Scientist: The target is the arginine repressor of Streptococcus: MNKRERLEVIKDLVVRFPIDTQEEIVERLEAMGVNATQATVSRDIKELGIIKVPSADKGYIYGLPKAGLVKVKSQNVFEVSVMDKMINLRLVPGSSAVVKRRILEQFQEHVFSVIADDDSILLIVTNEGIISQIEQTVRGW

The starting binder is a nanobody: QLQLVESGGGLVQAGGSMRLSCAASRNTSPDVMGWHRQAPGKQRELVAKILLGHTEYADSVKGRFTISRDNTKNTVYLQMNSLKVEDTAVYYCAAQYTKSRPVYWGQGTQVTVSS

A model of the two together, with the target as the first chain:
């Protein structure tokens, strides 16, 4: 993977994931087979103009100041409703892919099924014990 | 838990084409998916990986193989064109959540390219 391709991957990572450390960027690049050092990633971050911006979930995360795709303060979840092992989310239209990805990143081992359309997600969990934690987490998104 | 189901292998003549598929469990969304292969007497090697539309290929398959992913079906595909006898191997689907998670493997599917 050449430098131009590496920069594009880093840019997409910070847009799609709430990343708050350079180490996590390195780890995600390594999973793709790109063995970049933290020093290389630090220079890439500077070159791309990536900065830390506020986030509801993690304090400050990496983002693009001028890309118009920085989603650090957006509240995407309007309502959370729970019935038995089902959690229903009402979302900002168009945000379901991002919200679904964040749910699976944190709670995948507890998720039986997830169904999403453009503005809602129905989540089914394997254990009712996780519901409170999921609910509290997603309300800040 | 992450499970991978492979399909599409078999016998093909040299110069031919074949498409492999690998579906991940419906309640998972691994970040990186890809294919590795292991020929008889050789070590398992990377064939292709995909992350957010970004691809990585082994040099031996560049220009002949194409990896793609359908996120709505949670399925990765490997289109293999201009197949050579040396492409004969067991092909394994691989998936990984990033951040120090283990690589998850499918059971493997045999691809045999005859001259």

Numbering runs sequentially along each chain, without an antibody scheme. What is the site like?

Colleague: It is mostly helical. The target offers hydrophobic Val9, Leu13, Ala31 and Met32 among charged Glu8, Asp12, Arg16, Glu24, Glu27, Arg28 and Glu30, with Met1, Phe17 and Gly33 in loops. All structures and binding changes here are computational predictions, not observations.

Scientist: Each design is compared with its parent, the best so far. What does D31Y in CDR1 do?

Colleague: The calculation favors it, and it becomes the parent. The starting nanobody has no reliable placement, whereas this one settles with Tyr31 against the target's Pro93. An aromatic ring probably suits proline's nonpolar surface better than a carboxylate does.

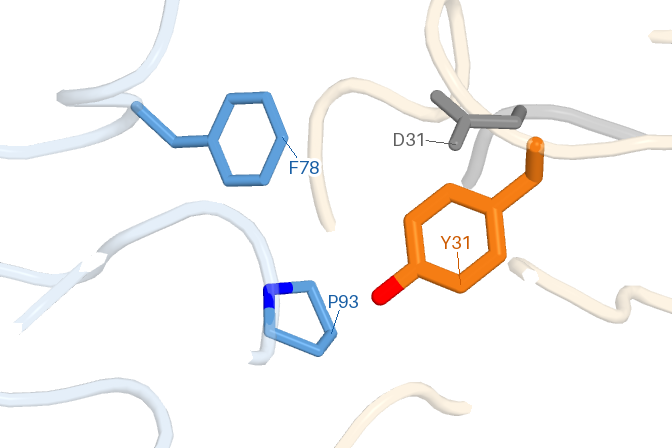
D31Y near target Phe78 and Pro93, with the old binder overlaid on the new pose, the old side chain gray, the new orange and target residues blue. These views use one predicted model apiece and draw its polar contacts as dashes; a bond that most other predictions lack is treated as absent in the text.

Scientist: What about T98W in CDR3?

Colleague: It is disfavored. Thr98 lies against the target's Glu27 and Arg28, and with tryptophan the pose becomes uncertain. The indole may be too bulky so close to the helix.

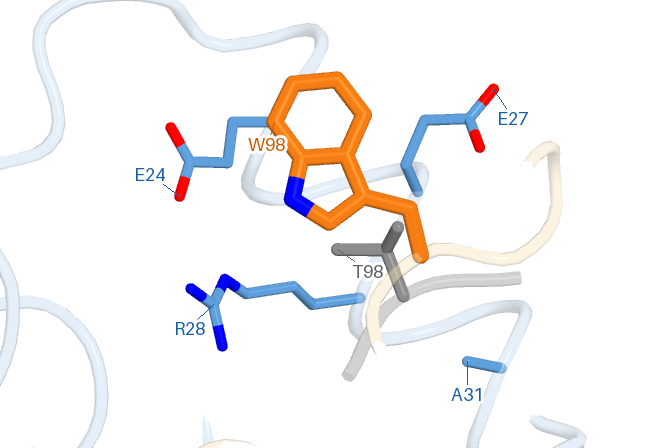
T98W beside target Glu24, Glu27, Arg28 and Ala31.

Scientist: And R26K in CDR1?

Colleague: The calculation has no clear preference, so Arg26 stays. Both side chains form a salt bridge with the target's Asp119 while sitting near its similarly charged Arg90. Lysine adds a bridge to Asp117 and packing against Arg90, without evident benefit.

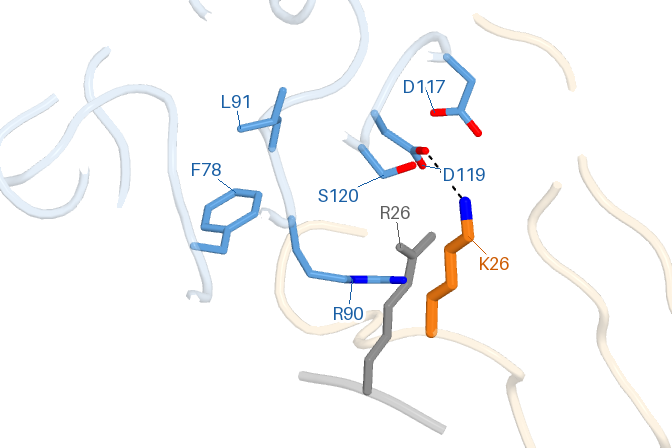
R26K among target Arg90, Asp117 and Asp119.

Scientist: How does Y31W fare?

Colleague: It comes out about level, and the parent keeps tyrosine. Tryptophan rests on the same target Pro93, while the binder's Lys99 gains contact with target Glu27. Either ring seems to serve.

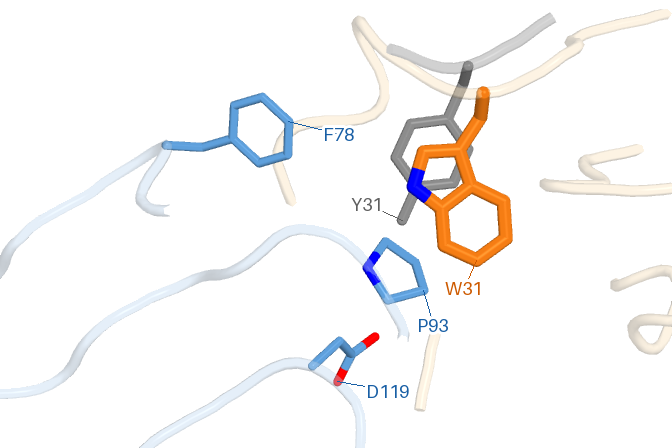
Y31W with target Phe78, Pro93 and Asp119.

Scientist: What happens with L51K in CDR2?

Colleague: That design is strongly disfavored. Leu51 touches the target's Met32, and lysine leaves no dependable pose. A charge is probably costly against this hydrophobic surface.

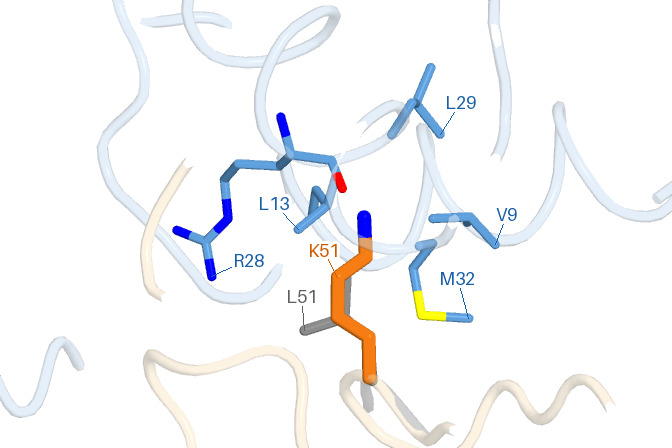
L51K overlaid on the parent's pose, near target Val9, Leu13 and Met32.

Scientist: Back in CDR1, what about R26N?

Colleague: The calculation disfavors it heavily. Arg26 pairs with the target's Asp119, but the asparagine design cannot be placed with confidence. Since lysine is tolerated, a long, positive side chain seems to matter.

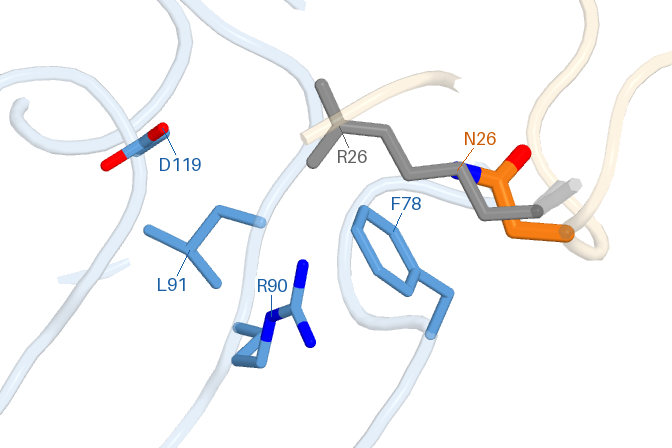
R26N near target Phe78, Arg90 and Asp119.

Scientist: And Y31Q?

Colleague: It is disfavored by a wide margin. The ring that meets target Pro93 is gone, and so is the defined pose. Tyrosine and tryptophan support a pose where aspartate and glutamine do not, suggesting that an aromatic surface counts for more than simply removing the charge.

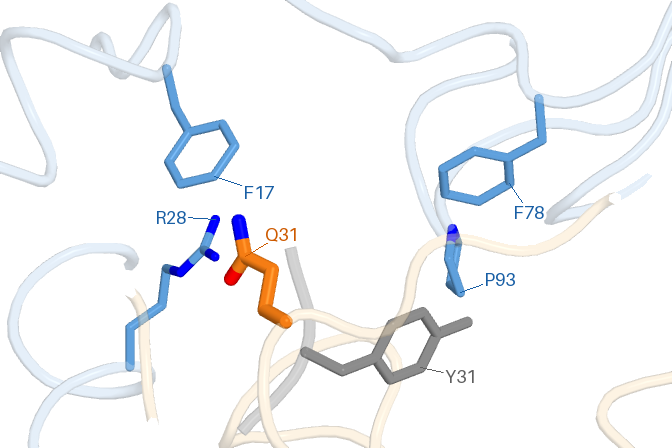
Y31Q overlaid on the parent's pose, with target Phe17, Arg28, Phe78 and Pro93.

Scientist: What does L52I do in CDR2?

Colleague: This substitution is favored and joins Tyr31 in the parent. Leucine contacts the target's Asp12, Leu13, Arg16 and Phe17, and isoleucine keeps all but Leu13 in this model. Branching nearer the backbone might suit the loop, but the contacts do not explain the gain.

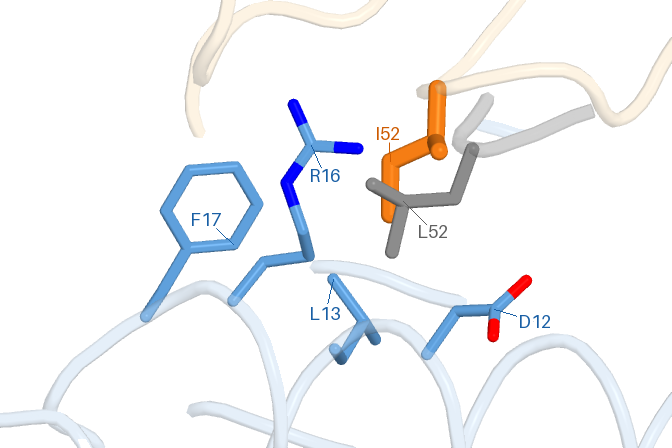
L52I beside target Asp12, Leu13, Arg16 and Phe17.

Scientist: And I52R at the same position?

Colleague: Arginine is strongly disfavored. Isoleucine's packing against target Asp12, Arg16 and Phe17 gives way to an unresolved pose. Although Asp12 offers an opposite charge, Arg16 may repel the new side chain.

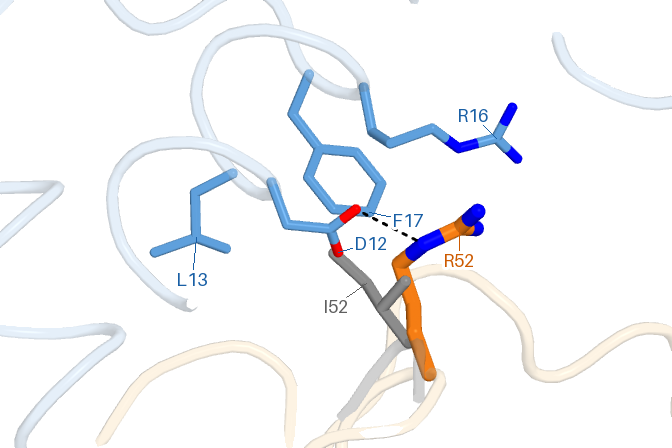
I52R with target Asp12, Leu13, Arg16 and Phe17.

Scientist: Suppose R26G and N27T in CDR1 come with Y97W in CDR3?

Colleague: Together they are heavily disfavored, with no trustworthy pose. In the parent, Arg26 pairs with target Asp119, and Asn27 touches target Phe78 and Glu79. Tyr97 hydrogen-bonds to target Glu24 and Arg28 and lies against Arg28, Val92 and Pro93. Disturbing any of these could be responsible.

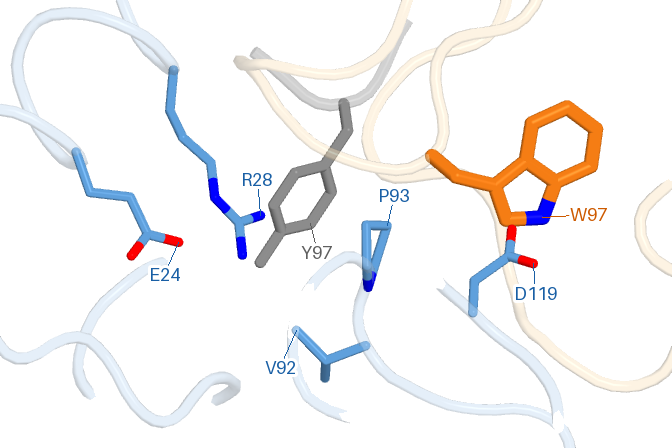
Y97W overlaid on the parent's pose, near target Glu24, Arg28, Val92 and Pro93.

Scientist: How about K99L in CDR3?

Colleague: The calculation disfavors it. Leucine keeps lysine's contact with target Glu30 and adds Ala31, but loses the backbone-to-backbone hydrogen bond with Glu27. The binder also loses hydrogen bonds from Tyr31 to target Asp119 and from Ser100 to Glu27, plus Glu56's contact with target Met32. The added packing apparently cannot compensate.

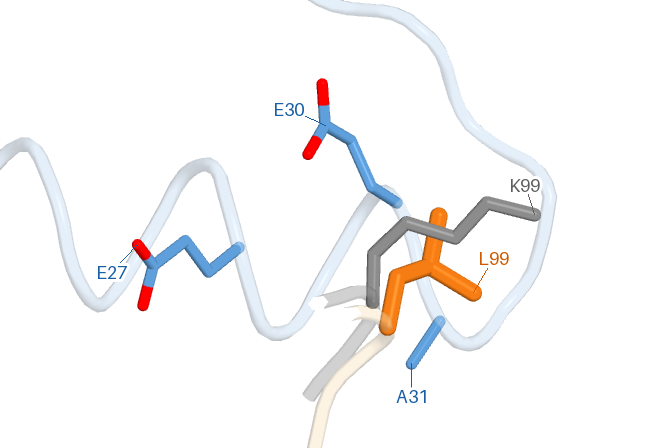
K99L beside target Glu27, Glu30 and Ala31.

Scientist: What comes of V32F in CDR1?

Colleague: It is sharply disfavored. Valine fits against the target's Ala31 and Met32, whereas phenylalanine leaves the placement in doubt. Both are hydrophobic, so size or shape is the likely problem.

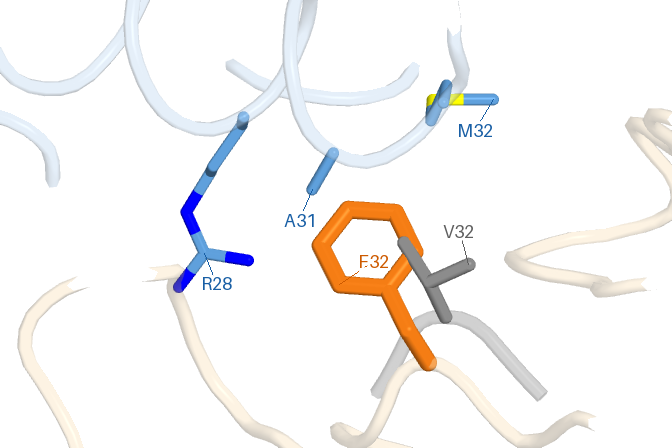
V32F near target Arg28, Ala31 and Met32.

Scientist: And N27Y in CDR1 with Y97R and K99D in CDR3?

Colleague: The calculation strongly disfavors the combination and finds no convincing pose. It replaces the residues that meet target Phe78 and Glu79, Glu24 and Arg28, and Glu27 and Glu30, respectively. Arg97 might be repelled by target Arg28, and Asp99 by the glutamates, but their effects cannot be separated.

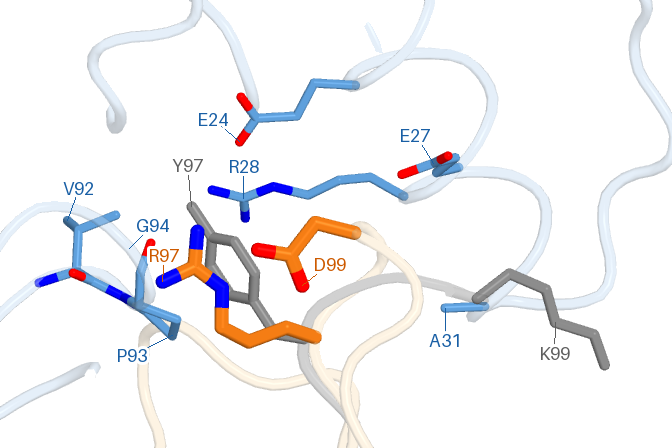
Y97R and K99D overlaid on the parent's pose, with target Glu24, Glu27 and Arg28.

Scientist: What about L51Q in CDR2?

Colleague: Glutamine is greatly disfavored. In this parent Leu51 meets both Leu13 and Met32 of the target, and the substitution unsettles the pose. With lysine also disfavored, the common cause is probably the loss of a hydrophobic side chain.

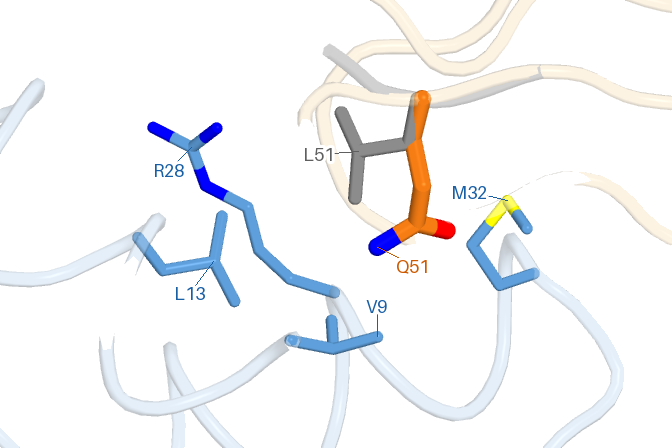
L51Q overlaid on the parent's pose, beside target Val9, Leu13 and Met32.

Scientist: How does T98S in CDR3 do?

Colleague: Serine is favored and carried forward. Like threonine, it touches target Glu27 and Arg28. Meanwhile the binder's Tyr97 gains a backbone hydrogen bond with Arg28, and its Lys99 gains packing against Glu27. A smaller residue may let the loop sit closer, consistent with tryptophan's result.

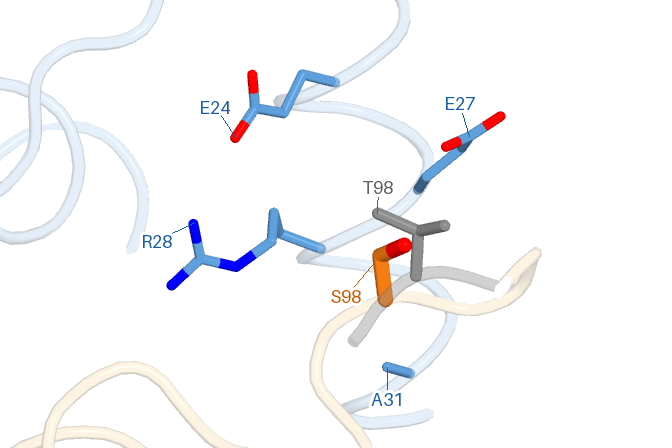
T98S with target Glu24, Glu27, Arg28 and Ala31.

Scientist: What of G53T and E56I in CDR2, with R101S in CDR3?

Colleague: The calculation favors the set, making it the parent. Thr53 grazes target Asp12, where glycine has no lasting contact. Ile56 keeps glutamate's contacts with target Met1 and Met32 while removing a negative charge near target Glu5, which plausibly helps. Ser101 gives up arginine's contact with target Pro93 and salt bridge to Asp118, and the binder's Ser98 no longer touches target Arg28. No single substitution can take the credit.

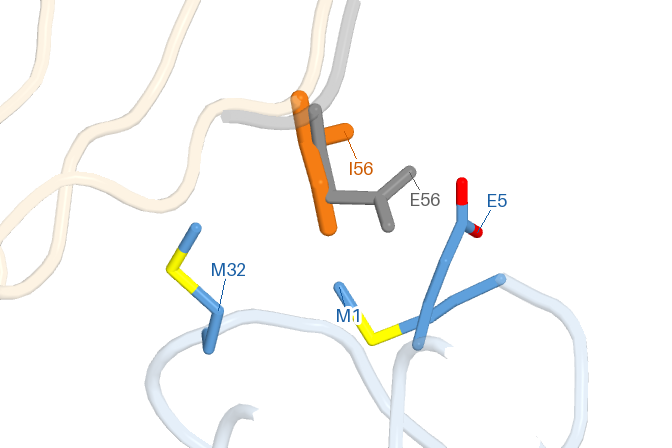
E56I near target Met1, Glu5 and Met32.

Scientist: And I52F in CDR2?

Colleague: It is disfavored, so isoleucine stays. Both residues contact target Asp12, Leu13, Arg16 and Phe17. Elsewhere, the binder's Tyr31 gains a hydrogen bond to target Asp119, while its Tyr97 loses one to target Glu24. The larger ring may shift the nanobody, though the local contacts do not settle this.

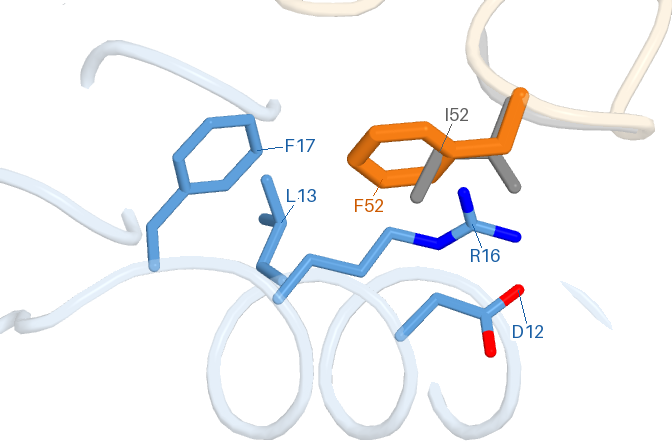
I52F with the old binder overlaid on the new pose, beside target Asp12, Leu13, Arg16 and Phe17.

Scientist: Which design is best overall?

Colleague: The one carrying D31Y, L52I, G53T, E56I, T98S and R101S. It is strongly favored over the start, and its interface is predicted with confidence. Its sequence is: QLQLVESGGGLVQAGGSMRLSCAASRNTSPYVMGWHRQAPGKQRELVAKILITHTIYADSVKGRFTISRDNTKNTVYLQMNSLKVEDTAVYYCAAQYSKSSPVYWGQGTQVTVSS

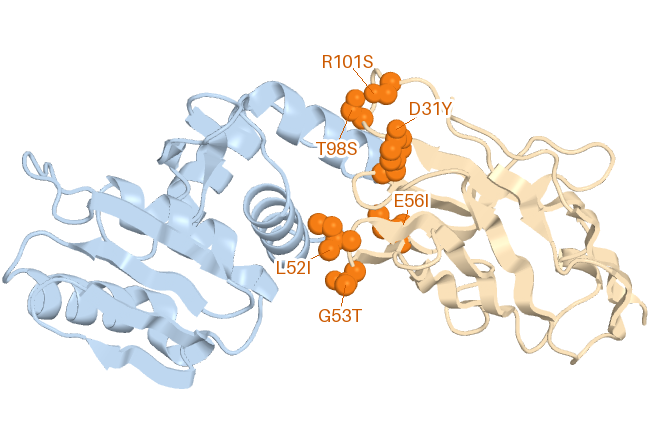
The final complex, with the target pale blue, the binder pale orange and side chains that differ from the start as orange spheres.

Scientist: So what does this target want from a binder?

Colleague: The predictions favor moderately sized aliphatic side chains over the target's Leu13, Phe17, Ala31 and Met32, supplied by the binder's Val32, Leu51 and Ile52, with Pro30 and Ile56 alongside. Hydrogen bonds surround that patch: the binder's Lys49 reaches the backbone of target Ala31, His54 reaches target Asp12, and Tyr97 reaches target Glu24 and Arg28. Ser100 and the Lys99 backbone hold target Glu27, and a small serine is preferred at binder position 98.

The comparisons also favor an aromatic residue at binder position 31 and a long, positive one at 26, although neither is among the final model's main contacts. They argue against polar or charged residues at 51, arginine at 52, large rings at 32, 52 or 98, and trading the hydrogen bonds around Lys99 for extra hydrophobic contact.